A binder for this site has to satisfy two kinds of chemistry at once: strand edges that offer backbone hydrogen bonds, and hydrophobic side chains that lie among charged and polar ones. The target is an AraC/XylS family transcriptional regulator from Enterobacteriaceae, and the binder is a 64-residue miniprotein with three strands and a helix. All structures and binding outcomes here come from computation, not measurement.

Target sequence: MASFASLTPDLLSLTPELLTRFKTRYLSEPPPGRLTSLCAPVTTELAFMWQSVLQAVREGLSVALQQHQTMGLLLALYEAGYAGPLLVERQQDLSAQVRQLIMLSPAQAWSVSRVAKMLFLGESTLRRRLQQESQSFRQIVEEVRMAHALGQLQTTSRPIGEIAQNSGYQSGSRFTARFRQHYGLLPKHVR

Starting binder: MKLKSRLLIPVDDDGDGAILFFFEDDDGNIYLGFILIQFEEPVSKEEQIKRLKEISEFIKELSK

Predicted complex (target, then binder):
């Protein structure tokens, strides 16, 4: 199986012409309204198409062949439910963008300044825009951490202490208290 | 989770972009993630790509 070990970013430009060609050729209906969470299991087919596009770009294949491989990747993304936000709907609020970043690594020591820098915003602008959406940065971090923990409790057999640590809590008792406060149940009771 | 691969996708029109990521968890399962980014104001294509690269490098640092 080909390795995904390279962390060097590759650039794939989705031109309006390519997107129109994909929609015309493969979509008989509007894309499904299902929005996929930031992290979901990938199918063997999606992984294959992803690797094929990376190889086509890195090997310098012709534009036509790179476009052909890109169409395959778009189809795989569409069938897996990821393509709607990319092809049709744009993310419209800032809290969703912040949530997406936190979900990449819920256990990290997230701060408003760190996220503001990543989004190319001033820190005060980020705070004000979240407040306009009736959100606070601290609230978003906790929501993501709790959702991450719940997902792990329900889909794995990992020890609760490990799940707490992977969700950004260094104390199992603090995790349990916050989880109960958030969901109304103890972690052991949602398994 | 370990970041395995990144794909930068500039989306034209208003300077929006996307970054797709493959992650591996401790059990070896591979997950796809993505982030949609909407910049405060329109930027040139070159600046869009630069910003996507900076965000992707920041995300790489998180995987350590």
């Amino acid at each position: 199986m080909a390795s995904f070990a390279s962390l060097t970013p590759d650039l794939l430009s989705l031109t309006p012409e390519l997107l129109t060609r994909f929609k015309t050729r493969y979509l008989s209906e509007p894309p499904p309204g299902r929005l996929t969470s930031l992290c979901a299991p990938v199918t063997t087919e999606l992984a294959f198409m992803w690797q094929s596009v990376l190889q086509a770009v890195r090997e310098g294949l012709s534009v036509a062949l790179q476009q052909h491989q890109t169409m395959g990747l778009l189809l795989a993304l569409y069938e897996a439910g990821y393509a709607g936000p990319l092809l049709v709907e744009r993310q419209q609020d800032l809290s969703a963008q912040v949530r997406q970043l936190i979900m990449l690594s819920p256990a990290q020591a997230w701060s408003v300044s760190r996220v503001a820098k990543m989004l190319f915003l001033g820190e005060s602008t980020l705070r004000r825009r979240l407040q306009q959406e009736s959100q606070s940065f601290r609230q978003i971090v906790e929501e993501v951490r709790m959702a991450h923990a719940l997902g792990q409790l329900q889909t794995t057999s990992r020890p609760i202490g490990e799940i707490a640590q992977n969700s950004g809590y260094q104390s199992g008792s603090r995790f349990t208290a916050r989880f109960r406060q958030h969901y109304g149940l103890l972690p052991k009771h949602v398994r | 989770m370990k970041l395995k691969s990144r794909l930068l996708i500039p989306v034209d029109d208003d300077g929006d972009g996307a970054i797709l990521f493959f992650f591996e968890d401790d059990d070896g399962n591979i997950y796809l993630g993505f982030i949609l980014i909407q910049f405060e104001e329109p930027v040139s294509k070159e600046e869009q790509i630069k910003r996507l690269k900076e965000i992707s490098e920041f995300i790489k640092e998180l995987s350590k």

Each candidate is made from the reference, the best design so far, and compared with it. Target residues are marked as such; all others belong to the binder.

L8→K, in the first strand, is expected to reduce affinity. L8 pairs its backbone with target D10 and L12 and rests against target P9 and L11. The lysine variant cannot be placed reliably, but a charge is plausibly a poor match for these nonpolar neighbours.

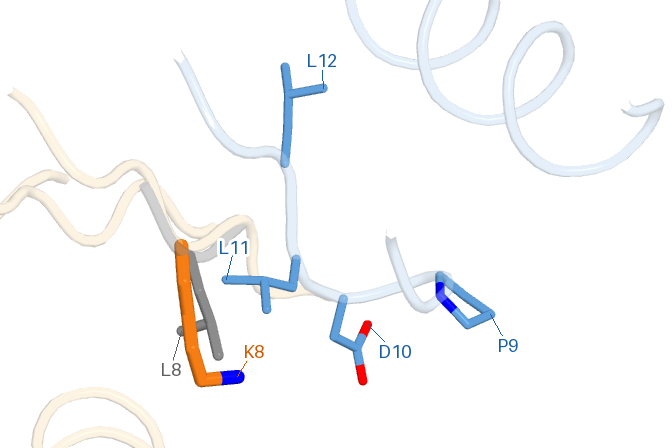
L8→K beside target P9, D10, L11 and L12, with the old side chain gray, the new one orange and target residues blue. The close-ups each come from a single predicted structure, whose polar contacts are dashed; a bond that most other predictions lack is treated as absent in the text.

R51→W, in the helix, comes out behind in the prediction. R51 lies against target F120. An aromatic partner might seem suitable there, yet the tryptophan variant has no dependable binding geometry, so the cause stays open.

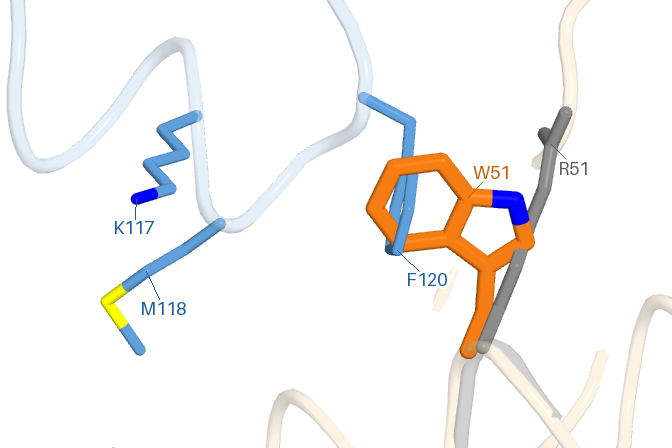
R51→W overlaid on the reference pose, near target K117, M118 and F120.

D16→Y, in the second strand, is expected to enhance affinity greatly. The aspartate only grazes target R90, whereas tyrosine lies against target R90 and Q91 and hydrogen-bonds to that arginine's backbone. Its longer reach may help, although contacts also change elsewhere, with P10 meeting target L14 and Y31 meeting target L38. This candidate becomes the reference.

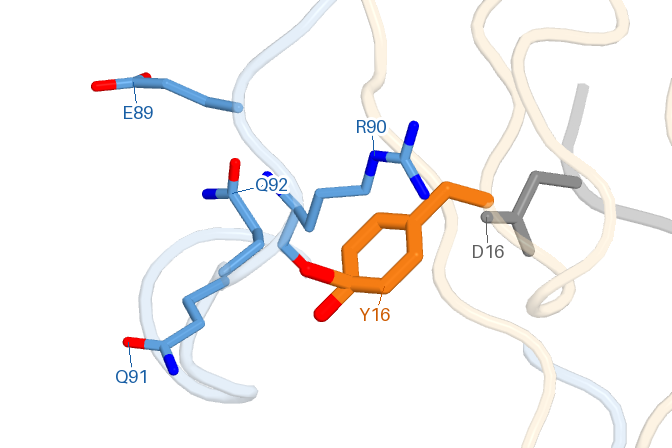
D16→Y with target E89, R90, Q91 and Q92.

F23→Y, I30→E and L36→F together come out ahead in the prediction. In the second strand, residue 23 leaves target L38 and just brushes target C39. In the third, E30 keeps the backbone pairing with target V42 but gives up isoleucine's contacts with target A47 and W50. Residue 36 still meets target L35 and L86, and trades packing against target Q92 and Q100 for target P85. The whole binder shifts, so no single mutation can be credited. All three are carried forward.

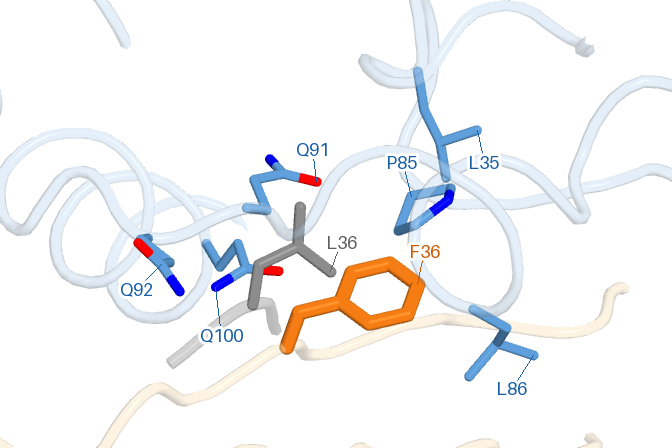
L36→F among target L35, P85, L86, Q92 and Q100.

The reversal F36→L leaves predicted affinity about the same. Leucine keeps target P85 and picks up target Q92, while losing target L35 and L86. This suggests that the preceding gain does not depend on the ring at position 36. The reference retains F36.

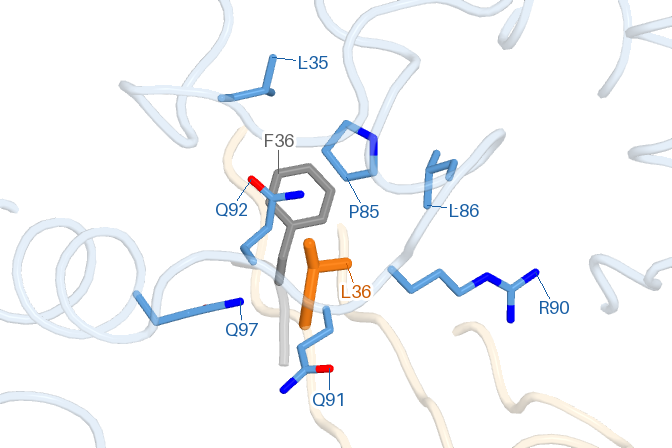
F36→L among target L35, P85, L86, Q92 and Q97.

With S56→A in the helix, the design falls behind in the prediction. Serine scarcely reaches target P9, while alanine sits against it. However, K53 loses that same proline and the Q38 backbone loses its hydrogen bond to target Q97, which may outweigh the new contact.

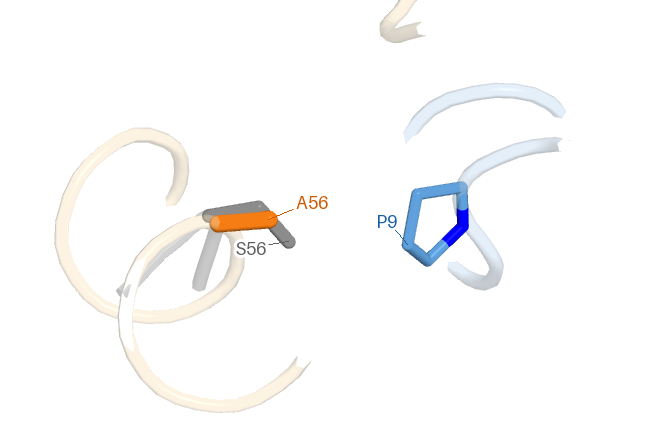
S56→A next to target P9.

F58→N, also in the helix, is expected to enhance affinity. Phenylalanine contacts target L104, Q108, W110 and M118. Asparagine keeps only target M118 but adds a hydrogen bond to its backbone, so a well-placed amide may be worth more here than bulk. Elsewhere, M1 and Y23 reach target L104, and D27 forms a salt bridge with target R158. N58 joins the reference.

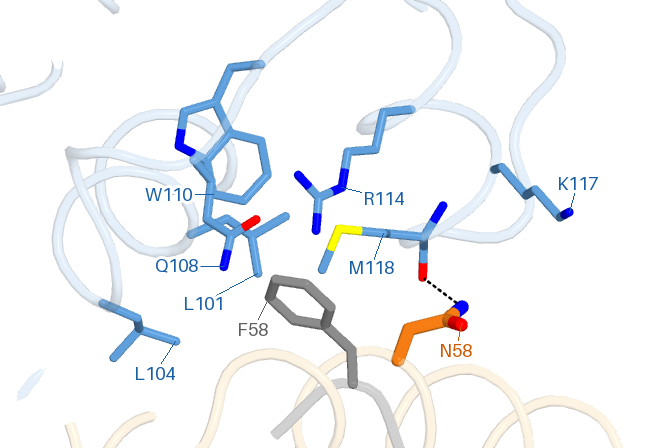
F58→N with target L104, Q108, W110 and M118.

K4→T, in the first strand, lowers predicted affinity. Lysine makes only glancing contact with target S6, and threonine does likewise with target A5 and S6. These marginal contacts do not explain the result.

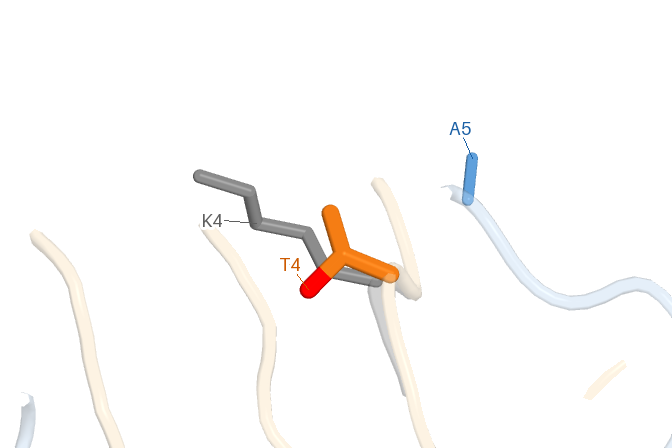
K4→T near target A5.

The helix charge swap E54→R comes out behind in the prediction. Both side chains lie against target F120. Arginine may be less welcome at a site that includes the positively charged target R114 and K117, though no direct contact shows this.

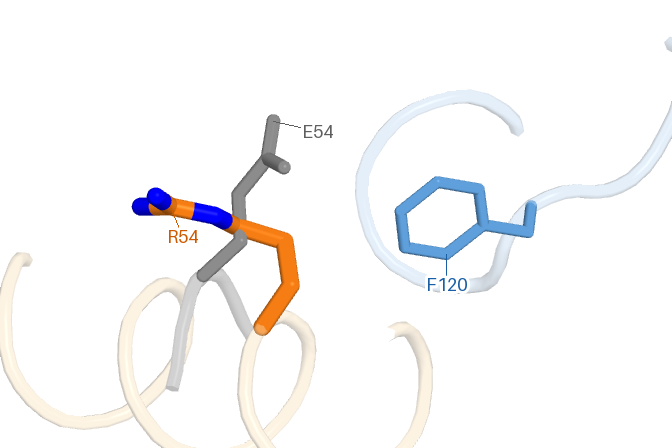
E54→R beside target F120.

Combining M1→I, I9→L and K64→I is expected to reduce affinity. At the chain ends, residue 1 still touches target L104 and residue 64 still has no lasting partner. In the first strand, residue 9 stays against target L12 and L14. With the partners unchanged, the loss cannot be assigned to any one mutation.

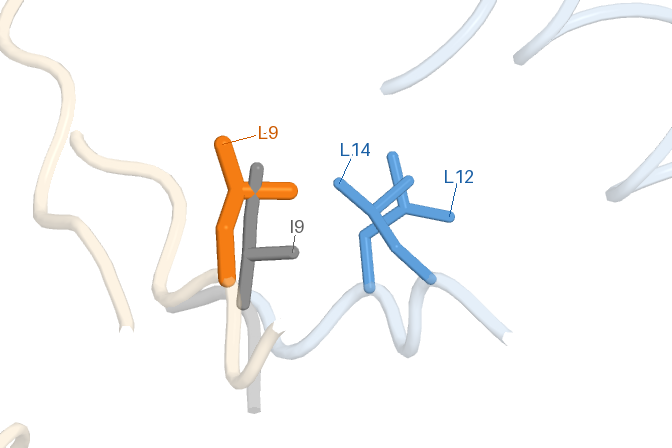
I9→L with target L12 and L14.

D14→E, in the loop after the first strand, makes little difference to predicted affinity. Aspartate forms a salt bridge with target R90, while the longer glutamate finds no stable contact. That bridge appears dispensable, perhaps because D12 also pairs with the arginine. D14 stays.

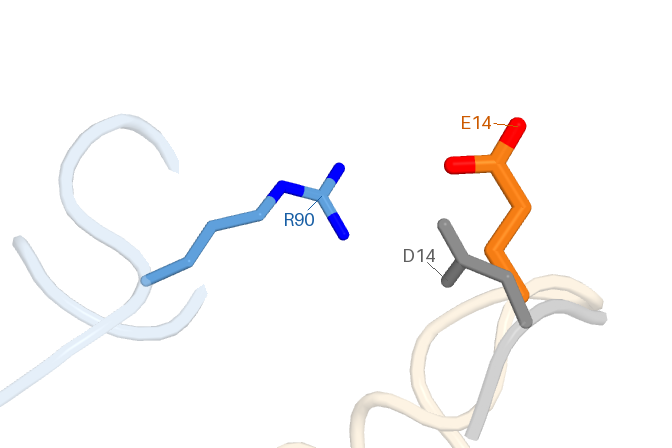
D14→E near target R90.

V11→I, in the same loop, comes out level in the prediction. Either residue only skims target L14 and L86, so the extra carbon seems to bury little more surface. The reference keeps valine.

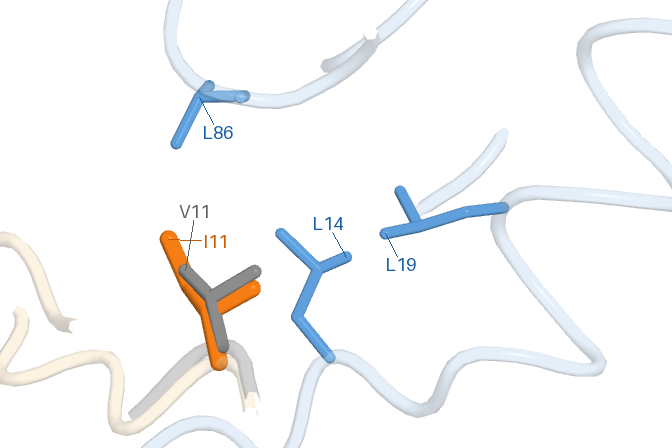
V11→I near target L14, L19 and L86.

S5→N, R6→P and L20→P together are expected to reduce affinity sharply. Residue 5 loses its hydrogen bond to target W50. Residue 6 loses hydrogen bonds to the backbone of target S6, L7 and D10, along with its packing against target P9. Residue 20 still touches target W50. Proline has no backbone NH and fits poorly within strands, so it may disrupt both the first and second strands, but the three effects are not separated.

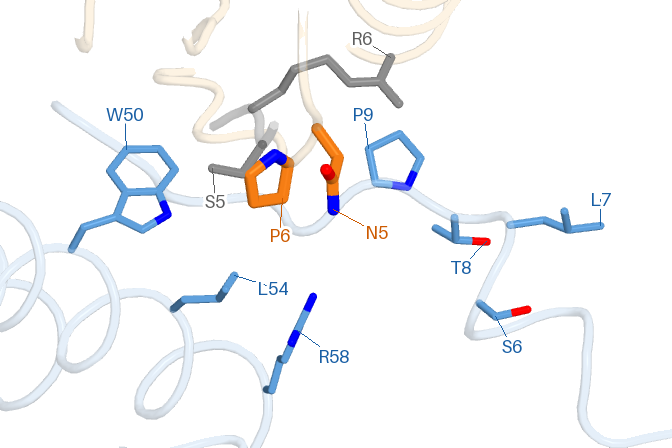
R6→P and S5→N with target S6, L7, P9 and W50.

L3→H puts the design behind in the prediction. Leucine, early in the first strand, lightly touches target S6, and histidine holds no contact. R6 also loses its hydrogen bonds to target L7 and D10, suggesting that the mutation loosens the pairing further along the strand.

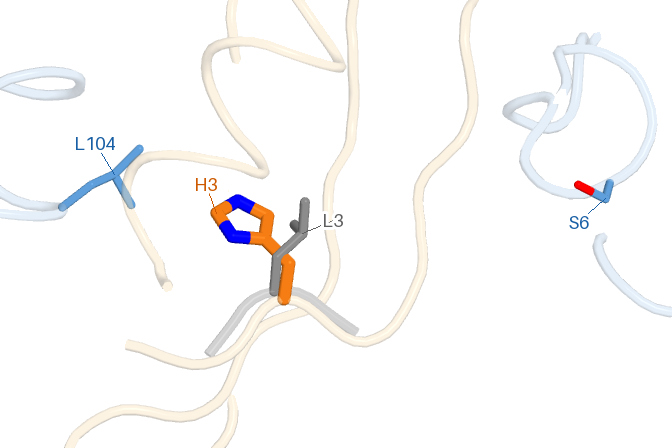
L3→H with target S6 and L104.

For Y31→I, in the third strand, the expectation is reduced affinity. Tyrosine spans target C39, A40 and P41, whereas isoleucine reaches only target C39. The broad ring probably covers this stretch of target strand better than a short, branched side chain can.

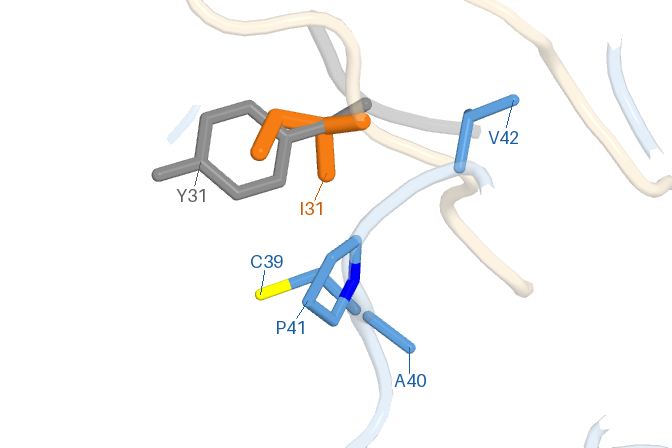
Y31→I along target C39, A40, P41 and V42.

The reversal Y16→D comes out about even in the prediction. Tyrosine's hydrogen bonds to the backbone of target P85 and R90 give way to faint contact with target R90 and Q91. Its large earlier advantage therefore seems to depend on context, and the mutations adopted since may compensate for its removal. Y16 remains in the reference.

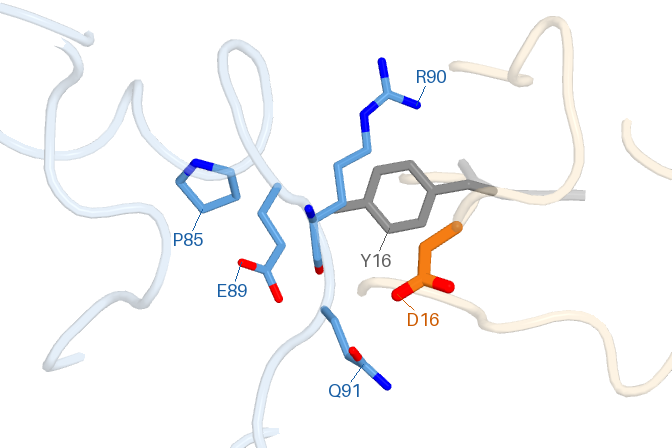
Y16→D with target P85, E89, R90 and Q91.

A candidate with L3→V, F21→H and F34→Y is expected to have reduced affinity. Residue 3 loses its light touch on target S6, and residue 21, in the second strand, leaves target Q100 and L104. In the third strand, Y34 keeps target L38, L77 and Y82, exchanges target A40 for target L35, and loses a backbone hydrogen bond to target Q97. That bond also disappears in neutral candidates, so lost packing at position 21 is a more plausible cause, though it is not tested alone.

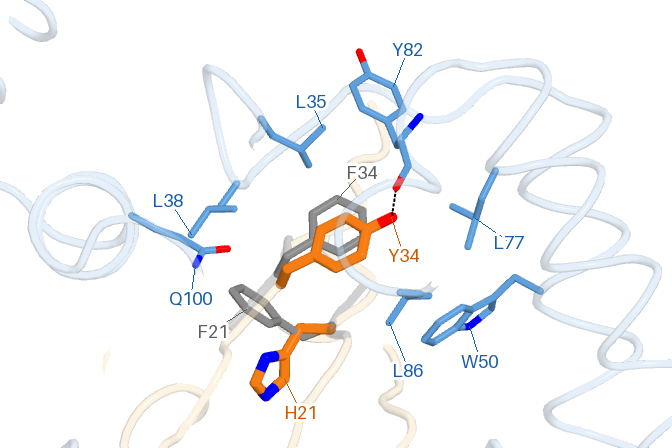
F34→Y and F21→H among target L35, L38, L77, Y82 and Q100.

E40→S, in the loop before the helix, comes out behind in the prediction. Glutamate hydrogen-bonds to target T125, while serine makes no persistent contact, presumably because it is too short to span the gap.

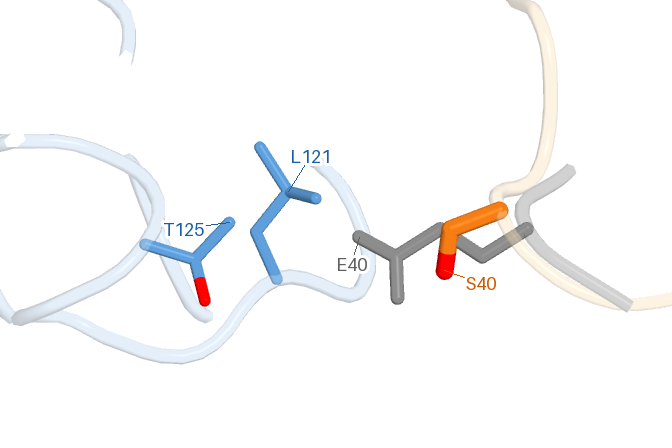
E40→S near target L121 and T125.

The best design overall carries D16→Y, F23→Y, I30→E, L36→F and F58→N. It comes out far ahead of the start in the prediction, and its interface is modelled with confidence.

Final binder: MKLKSRLLIPVDDDGYGAILFFYEDDDGNEYLGFIFIQFEEPVSKEEQIKRLKEISENIKELSK

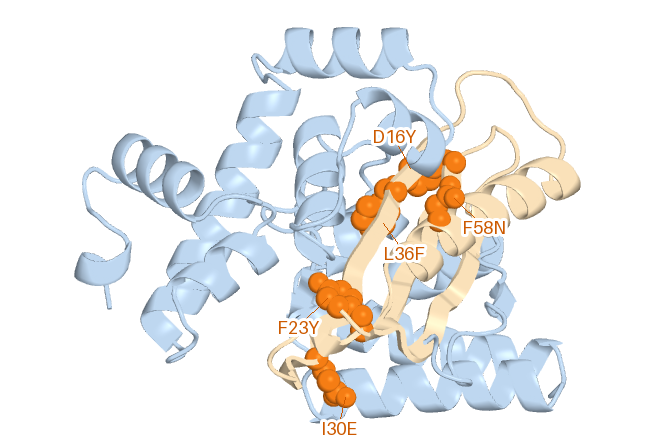
The final complex, with the target pale blue, the binder pale orange and side chains that differ from the start as orange spheres.

The predictions favor a binder that pairs with two target strands and covers the nonpolar surface beside them. R6 and L8 pair with target D10 and L12, while E30, L32 and F34 pair with target V42, A40 and L38. Along these edges, nonpolar leucine is preferred to lysine at position 8, and a broad ring to isoleucine at 31. Hydrophobic L7, L20, F22 and L32 surround target W50, and either leucine or phenylalanine serves at 36 against target P85.

Beyond the paired strands, the predictions favor polar side chains of the right reach: asparagine at 58 for the backbone of target M118, glutamate at 40 for target T125, and R51 and E54 against target F120. Tyrosine at 16 helps greatly in one background and is optional in another, while positions 11 and 14 accept conservative changes. The predictions argue against tryptophan at 51, arginine at 54 and, with less certainty about the cause, prolines within the strands. Light contact is no guarantee that a position is free to change, since the single mutations at L3, K4 and S56 all reduce predicted affinity.